What a minibinder needs to engage a DUF4240 domain

The target was a DUF4240 domain-containing protein from Microbacteriaceae.

Target sequence: MTETEFYALIDTARPSATPDSPSADPDALREVLSRLPDDVVAAFAAEFRRQLVRLNRWSLWDAGYAAAGGMGDDAFHYFRSWLIGKGAEVVDVALTDPELLVPYLDTDELENELLEYVAEEVLDDRGIEDDENGADLEPTDGEPEGVRFDEETSEERHPKLAAWSAEASSGFGLDV

Starting binder: SEEQLEEAKDAGQKFLNYLKAGEYDKAIEQFMKVADIRKRYPGNEEVSLLYRFLRRIANKTFGGSDWRRRWRRR

Predicted starting complex, target first:
Amino acid sequence: MTETEFYALIDTARPSATPDSPSADPDALREVLSRLPDDVVAAFAAEFRRQLVRLNRWSLWDAGYAAAGGMGDDAFHYFRSWLIGKGAEVVDVALTDPELLVPYLDTDELENELLEYVAEEVLDDRGIEDDENGADLEPTDGEPEGVRFDEETSEERHPKLAAWSAEASSGFGLDV
Amino acid sequence: SEEQLEEAKDAGQKFLNYLKAGEYDKAIEQFMKVADIRKRYPGNEEVSLLYRFLRRIANKTFGGSDWRRRWRRR
Repeated sequence: MTETEFYALIDTARPSATPDSPSADPDALREVLSRLPDDVVAAFAAEFRRQLVRLNRWSLWDAGYAAAGGMGDDAFHYFRSWLIGKGAEVVDVALTDPELLVPYLDTDELENELLEYVAEEVLDDRGIEDDENGADLEPTDGEPEGVRFDEETSEERHPKLAAWSAEASSGFGLDV
Repeated sequence: SEEQLEEAKDAGQKFLNYLKAGEYDKAIEQFMKVADIRKRYPGNEEVSLLYRFLRRIANKTFGGSDWRRRWRRR
């Protein structure tokens, strides 16, 4: 399955294919994949893993850390799934300069955990073992590419993401 | 609605008070009440903004750990 074919399927689970449209809905994706042949669903699952590995970068984690005010390894995994669900254009922004993600931040959690599980669940419902090349695949939560960031300076490196993160504070009357 | 936001603000204030007191288990409990209200009323933008604000404080307090998932496992 090509990257273009993969993101075309992702976009079928979205209200529109534009960058400002929400991340793909896991239930909508399940409906689409449930109509596809076993080999196509398995190829989609493999490509989803490849995209998660492609996004496994310290620089992206650094930006997500600033946007969320902190981001552990599970949260970073689900953030990458969320980005994949936003489509190819938003993924390209994340890989080029994640500071430019601000216009596309449309959820307060920046996570889409269930999206990753859909293809495997479809194959499981069919009674199919889908892990034909899992032993040879790079782990989706392995050592990220690049150099680990300093958490204390993340917001200084990503002032726009940090500003987005902080914008929700002033009108609630809470004693911080 | 106004009632949804006031319920969330009450739990949010308790969260902040417990954080200041160093009572982290109780603080997390109150944060999870705000998270539950947000889940019940996903169309309430004010509750969503309050949740994001409080989540940022919780994340900064507990570092980069997955403290929410650790809480659910207890």

The starting design had 74 residues and four helices. Helix 1 lay against the target's C-terminal tail, from Phe172 to Val176. Helix 3 ran along the target helix bearing Trp164 and Ser165 and, together with helix 2, reached the acidic target loop at Asp108 and Glu109. The binder's following loop and helix 4 sat near the target's Gly72, Asp74 and Tyr78.

All structures and outcomes here came from computation, and none was measured in an experiment. Each trial was compared with the parent, meaning the best design up to that point. Mutations always refer to the binder.

Trial 1. Arg69→Asn changed a helix 4 residue that packed against the target's Asp74 and Tyr78 and formed salt bridges with Glu111 and Glu113. The predicted binding outlook was neutral, and the parent was kept. Asparagine gave up those interactions but hydrogen-bonded to Asp74, which suggested that a positive charge was not essential here.

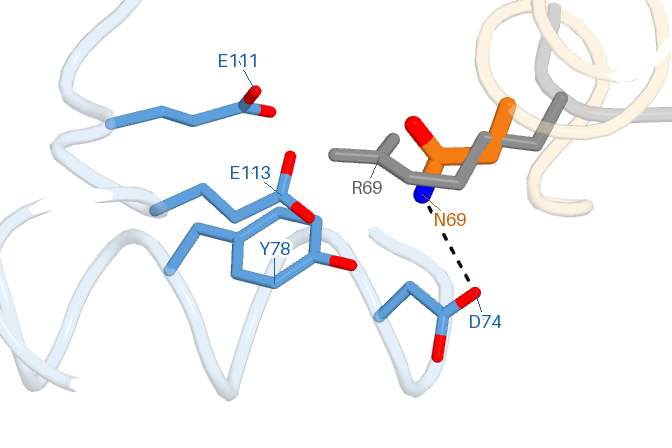
Arg69→Asn near target Asp74, Tyr78, Glu111 and Glu113, with the old side chain in gray, the new one in orange and target residues in blue. Only one of the repeated predictions is pictured each time, with dashes for its possible hydrogen bonds; the discussion ignores those that don't recur across predictions.

Trial 2. Phe53→Trp enlarged a helix 3 side chain that rested on the target's Ala168, Ser169 and Val176. The variant behaved as an improved binder in the model and became the parent. Tryptophan lay against target Ala166, Glu167, Gly171, Leu174 and Val176, while binder Arg55 gained a salt bridge to target Glu109. The larger ring probably bridged the target's helix and hydrophobic tail more fully.

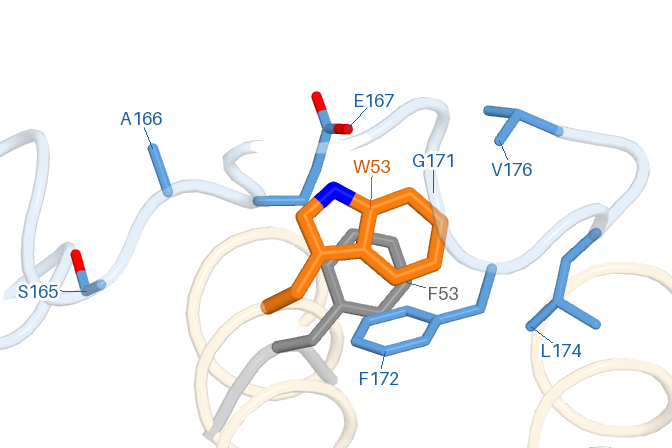
Phe53→Trp among target Ala166, Glu167, Gly171, Leu174 and Val176.

Trial 3. Next came Gln13→Phe, Leu49→Met and Arg55→Lys. In helix 1, Gln13 hydrogen-bonded to the backbone of target Asp175. In helix 3, Leu49 packed against target Phe172, and Arg55 engaged the Asp108 backbone and the Glu109 carboxylate. The set was predicted to hurt binding and was dropped. Phe13 covered target Leu174 to Val176, but Met49 and Lys55 only grazed their partners, and binder Lys9 and Lys20 lost hydrogen bonds to the tail. The added hydrophobic contact apparently did not repay these losses.

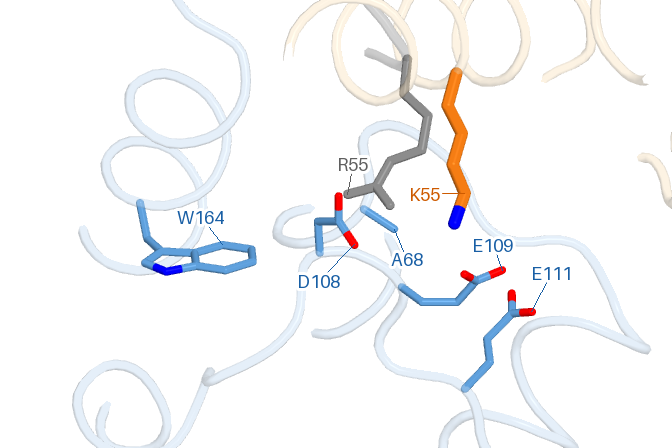
Arg55→Lys beside target Asp108, Glu109 and Glu111.

Trial 4. Lys20→Val, Trp53→Tyr and Arg69→His altered three separate helices. Lys20 held the target's Asp175 and Val176, Trp53 spanned its helix and tail, and Arg69 met Asp74, Tyr78 and Glu111. The computed binding outlook was negative, so the parent stayed. No reliable bound arrangement emerged. Valine cannot make lysine's side-chain hydrogen bonds, and tyrosine is smaller than tryptophan, but no single mutation could be blamed.

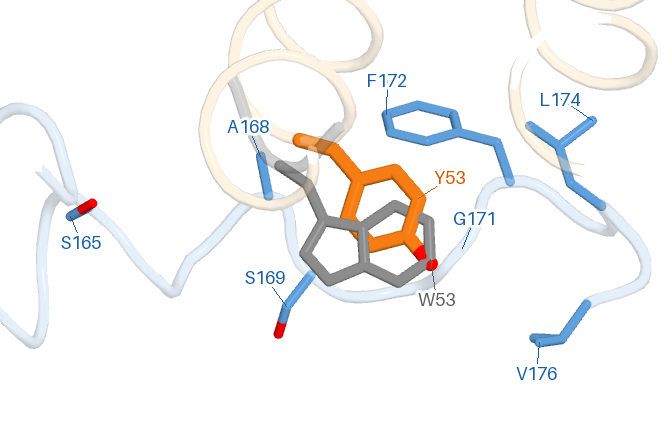
Trp53→Tyr near target Ala168, Ser169, Leu174 and Val176.

Trial 5. Ser48→Glu, Leu49→Met and Arg56→Ile all fell in helix 3. Ser48 hydrogen-bonded to target Asp108, Leu49 touched Phe172, and Arg56 paired with Glu155 while hydrogen-bonding to Ser165 and the Ala162 backbone. The variant behaved as a severely compromised binder in the prediction and was discarded. It could not be placed on the target with confidence. Glutamate may have repelled Asp108, and isoleucine could supply none of arginine's polar bonds.

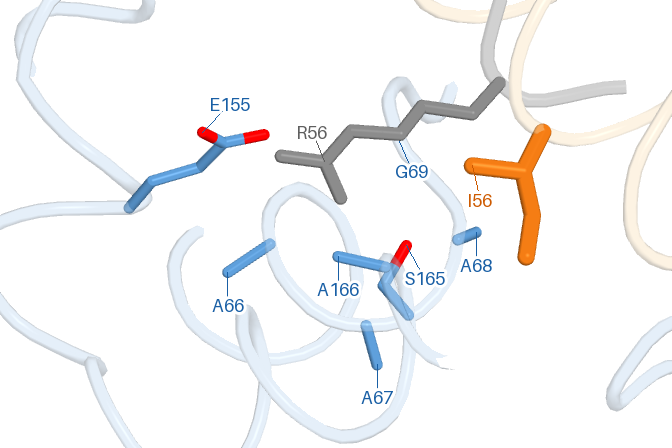
Arg56→Ile near target Gly69, Glu155, Ser165 and Ala166.

Trial 6. Consider Asn59→Asp, Asp66→Met and Arg68→Gln. Asn59, in helix 3, hydrogen-bonded to the backbone of target Ala68 and Gly69. The loop residue Asp66 bonded to the backbone of target Asp73, and Arg68 in helix 4 paired with Glu109. The combination was predicted to hurt binding badly and was set aside. Its placement was uncertain, but exposed backbone needs polar partners, and both the asparagine's hydrogen-bond donor and the aspartate's acceptor had been removed.

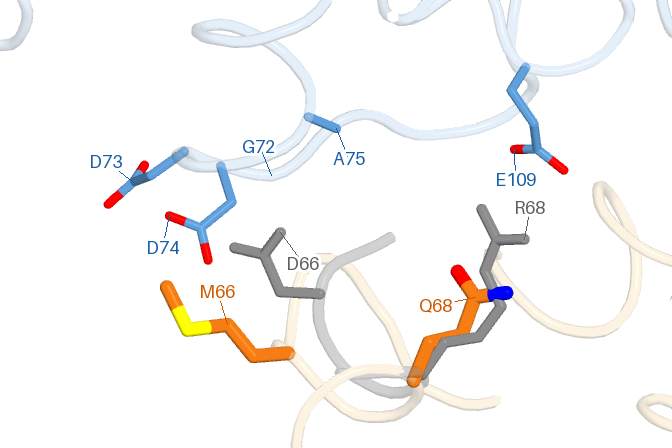
Asp66→Met and Arg68→Gln, overlaid on the parent's pose, near target Gly72 to Ala75 and Glu109.

Trial 7. Lys9→Gln, Arg55→Glu and Asp66→Asn each changed a charge. Lys9, in helix 1, lay on target Phe172 and Leu174 and bonded to the Phe172 backbone. Arg55 engaged target Asp108 and Glu109, while Asp66 bonded to the Asp73 backbone close to the like-charged Asp74. The predicted outlook was strongly negative, and the parent remained. No dependable complex was obtained. A glutamate facing the acidic loop was a plausible cause, and it could have masked any relief from neutralizing Asp66.

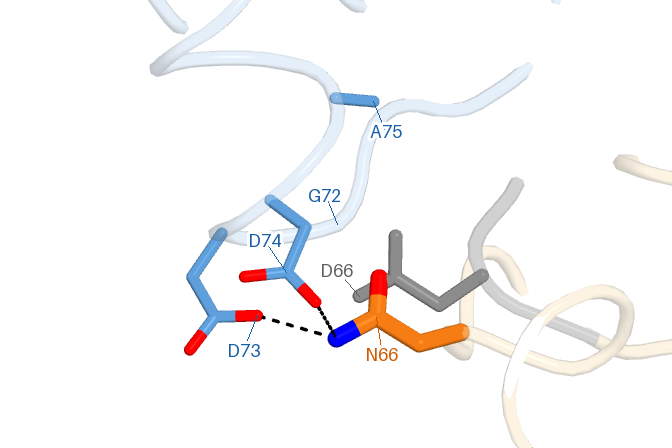
Asp66→Asn beside target Gly72, Asp73, Asp74 and Ala75.

Trial 8. Trp53→Tyr was combined with the loop mutations Ser65→Gly and Asp66→Glu. Trp53 reached from target Ala166 to Val176, and the two loop residues hydrogen-bonded to the backbone of target Gly72 and Asp73, respectively. The variant was modelled as a weaker binder and was not kept. Tyr53 packed only against target Ser169, and neither new loop residue held a lasting contact. Glutamate preserved the charge without preserving the bond, suggesting that side-chain length mattered at position 66.

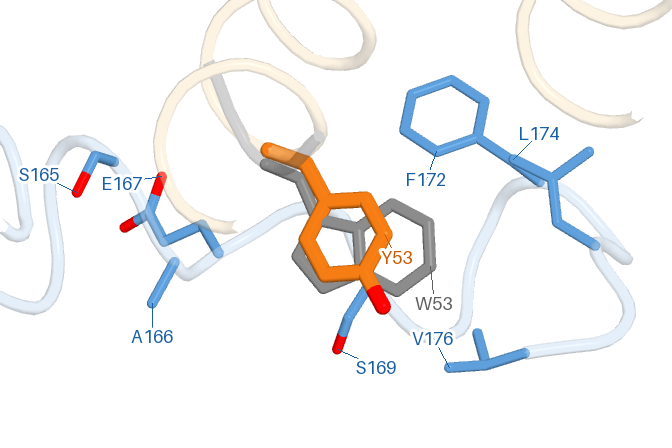
Trp53→Tyr near target Ala166, Ser169, Leu174 and Val176.

Trial 9. Now take Arg38→Tyr, Leu50→Tyr and Asn59→Val. Arg38, in helix 2, formed salt bridges with target Asp108 and Glu109. In helix 3, Leu50 rested on target Phe172, and Asn59 bonded to the Ala68 and Gly69 backbone. These changes were expected to hurt binding greatly and were dropped. The model found no trustworthy binding position. Valine could not replace asparagine's hydrogen bonds, although either tyrosine might also have contributed.

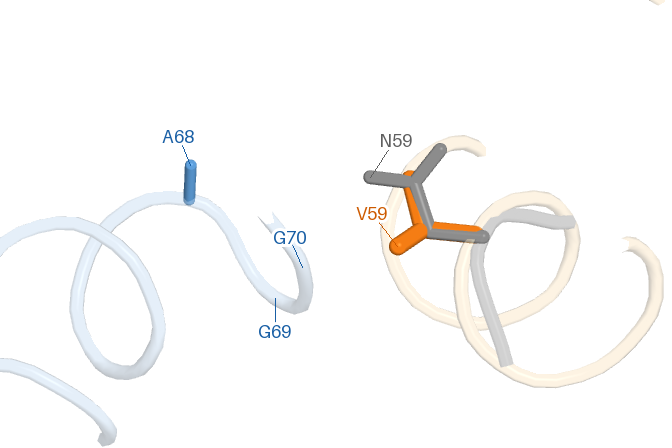
Asn59→Val, overlaid on the parent's pose, beside target Ala68, Gly69 and Gly70.

Trial 10. Met32→Phe in helix 2 and Ala58→Gly in helix 3 changed residues with no persistent target contact. They came with Arg69→His, where arginine touched target Asp74 and Tyr78 and paired with Glu111. The predicted outlook was strongly positive, and this variant became the parent. His69 packed against target Asp74, Ala75 and Tyr78 and hydrogen-bonded to Glu111, while binder Trp53 gained a hydrogen bond to target Ser169. Phe32 and Gly58 stayed out of contact, though they may have adjusted the binder's own packing. The compact polar ring seemed to suit its site, but it had also been present in trial 4 and could not be credited alone.

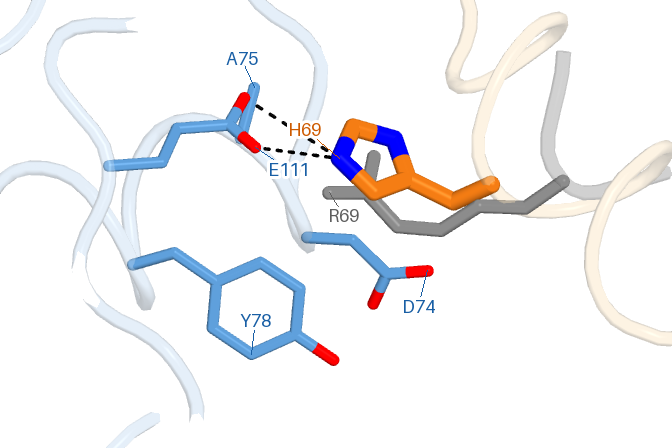
Arg69→His among target Asp74, Ala75, Tyr78 and Glu111.

Trial 11. Arg52→Trp and Arg68→Gln replaced two arginines. Arg52, in helix 3, lay along target Asp108, Trp164, Ser165 and Ala168 and bonded to the Trp164 backbone. Arg68 paired with target Glu109 and Glu111. The variant behaved as a much poorer binder in the model, so the parent stood. The binder shifted, with Trp52 meeting target Asp108, Glu109 and Glu111 in place of the helix, and Gln68 just brushing Ala75. Binder Arg38 and Ser48 lost their polar bonds to Asp108. The bulky ring may have disturbed how helix 3 sat between the two target surfaces.

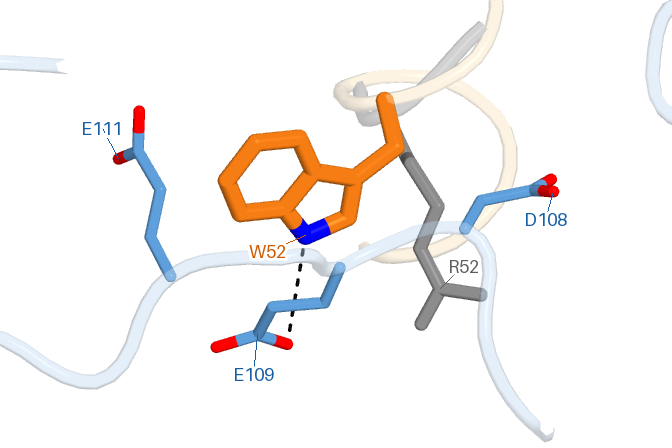
Arg52→Trp near target Asp108, Glu109 and Glu111, with the old binder overlaid on the new pose.

Trial 12. We turn to Leu5→Tyr and Trp53→Tyr. Leu5, in helix 1, touched target Phe172, while Trp53 contacted Ala168, Ser169, Leu174 and Val176. The pair was predicted to weaken binding sharply and was discarded. Tyr5 still met Phe172, but Tyr53 lay on Ser169 and Phe172 without reaching Leu174 or Val176. Every variant carrying Tyr53 had fared worse, which pointed to a need for the larger ring, although tyrosine was never tested alone.

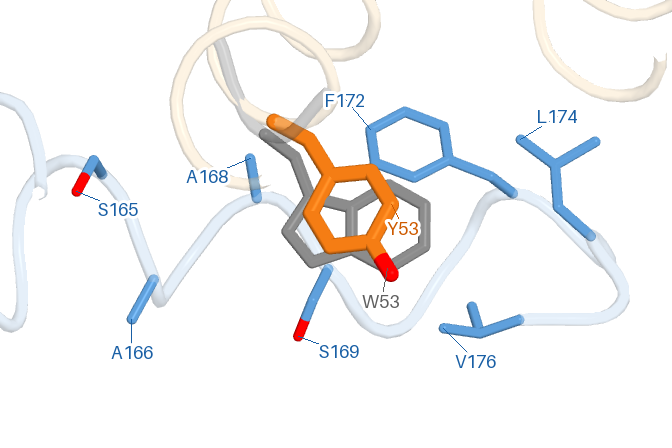
Trp53→Tyr near target Ser169, Phe172, Leu174 and Val176.

Trial 13. Ala11→Leu and Phe15→Met changed helix 1 residues that had no regular target partner, and Arg68→Ile replaced the arginine paired with target Glu109 and Glu111. The computed binding outlook was positive, and all three were carried forward. None of the new side chains made steady contact with the target. Binder Lys20 gained a bond to the target's Val176 backbone and Trp53 reached Ala166, while other contacts disappeared. The contacts did not explain the gain, but the Arg68 salt bridges appeared dispensable.

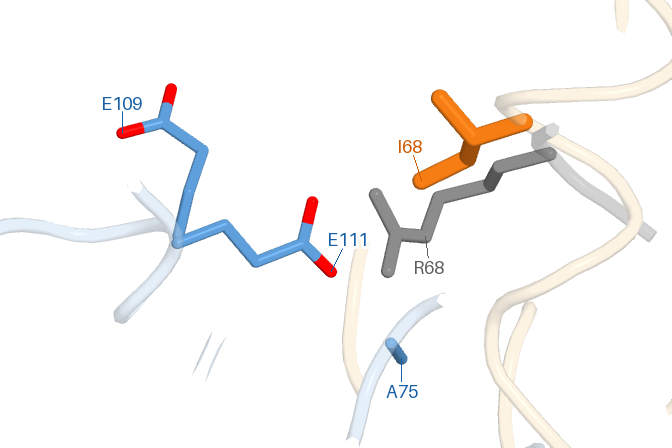
Arg68→Ile near target Ala75, Glu109 and Glu111.

Trial 14. Arg56→Ile and Lys60→Asn changed helix 3 residues that both paired with target Glu155, with Arg56 also bonding to Ser165. They were joined by His69→Arg, where histidine met target Tyr78 and Glu111. The variant was predicted to be a greatly weakened binder and was not retained. No credible bound structure resulted. Earlier parents had accommodated Arg69, so leaving Glu155 without its positive partners seemed the likelier cause.

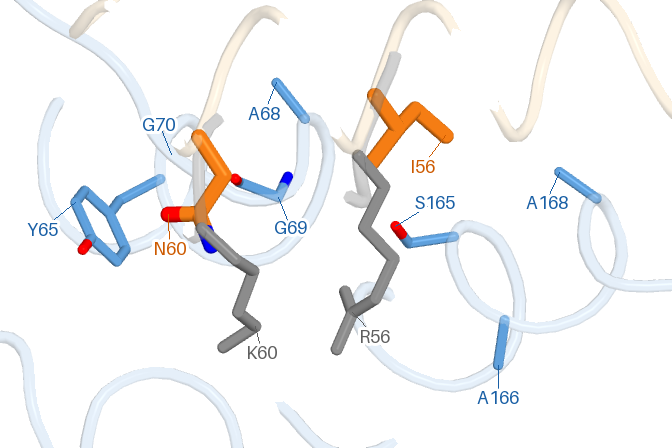
Arg56→Ile and Lys60→Asn near target Ala68, Gly69, Ser165 and Ala166.

Trial 15. Next were Lys20→Arg and Arg38→Phe. Lys20 bonded to the backbone of target Asp175 and Val176, and Arg38 packed against Asp108 while pairing with Asp108 and Glu109. The mutations were predicted to help binding, and the variant became the parent. Arg20 preserved lysine's contacts, and Phe38 kept the packing without the salt bridges. Binder Arg55 regained its salt bridge to target Glu109, perhaps compensating, though the contacts did not show which mutation helped. Since an aromatic ring was tolerated here, Tyr38 looked a less likely culprit in trial 9.

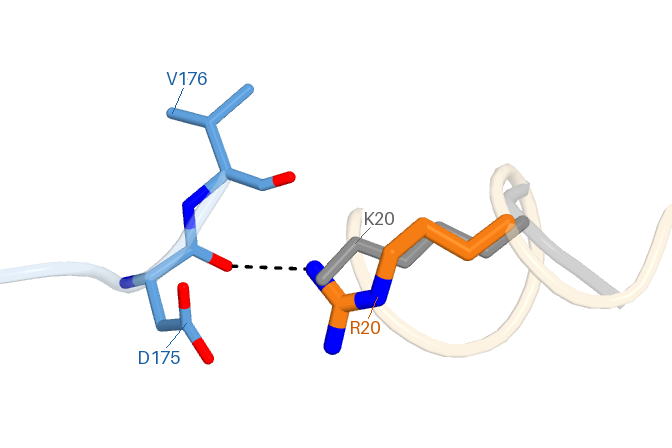
Lys20→Arg beside target Asp175 and Val176.

Trial 16. Gln30→Asn shortened a helix 2 side chain with no sustained target contact. The predicted binding outlook was unchanged, and the parent was kept. Asparagine also stayed clear of the target, as might be expected for a conservative change away from the interface.

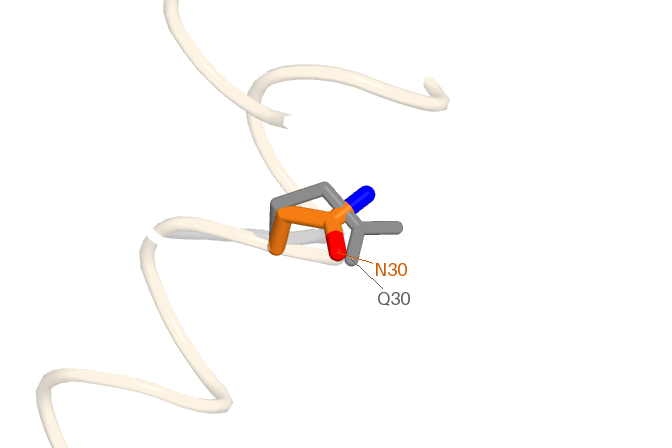
Gln30→Asn, with no target residue close enough to be drawn.

Trial 17. Arg56→Val, Asn59→Phe and Arg73→Glu replaced three polar residues. Arg56 engaged target Glu155, Ala162 and Ser165, Asn59 bonded to the backbone of target Ala68 and Gly70, and Arg73 in helix 4 paired with target Asp74. The variant behaved as a far weaker binder in the model and was dropped. Its position on the target was unresolved. The hydrophobic replacements could not maintain the hydrogen bonds, and glutamate probably repelled Asp74.

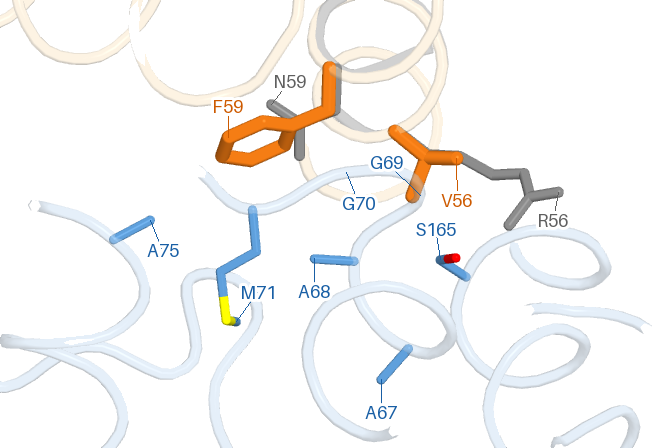
Arg56→Val and Asn59→Phe, overlaid on the parent's pose, near target Ala68, Gly69, Gly70 and Ser165.

The best design overall came from trial 15. It had a confidently modelled interface and was predicted to bind far better than the start. It carried Ala11→Leu, Phe15→Met, Lys20→Arg, Met32→Phe, Arg38→Phe, Phe53→Trp, Ala58→Gly, Arg68→Ile and Arg69→His.

Final binder: SEEQLEEAKDLGQKMLNYLRAGEYDKAIEQFFKVADIFKRYPGNEEVSLLYRWLRRIGNKTFGGSDWIHRWRRR

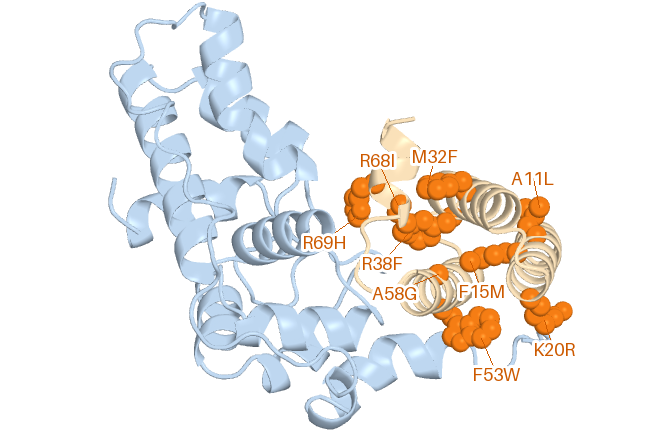
The whole final complex, with the target in pale blue, the binder in pale orange and side chains that differ from the start as orange spheres.

The predictions favored a binder that combined hydrophobic packing at the target's tail with well-placed polar groups elsewhere. Tryptophan at binder position 53, reaching target Leu174 and Val176, was the one improvement isolated by a single mutation. Around it, binder Leu5, Leu49 and Leu50 covered target Phe172, while Gln13 and Arg20 hydrogen-bonded to the tail's backbone.

On the acidic surfaces, the predictions favored binder Arg52 and Arg55 facing target Asp108, Glu109 and Glu111, and binder Arg56 and Lys60 facing target Glu155. Short polar side chains, binder Asn59 and Asp66, suited the exposed target backbone from Ala68 to Ala75, with binder His69 fitting beside target Tyr78. Not every salt bridge was needed, since binder positions 38 and 68 accepted hydrophobic residues.

The changes to avoid, inferred from combined mutations, were tyrosine at binder position 53, a bulky ring at 52, hydrophobic residues at 56, replacement of Asn59 or Asp66, and new acidic side chains facing the target's carboxylates.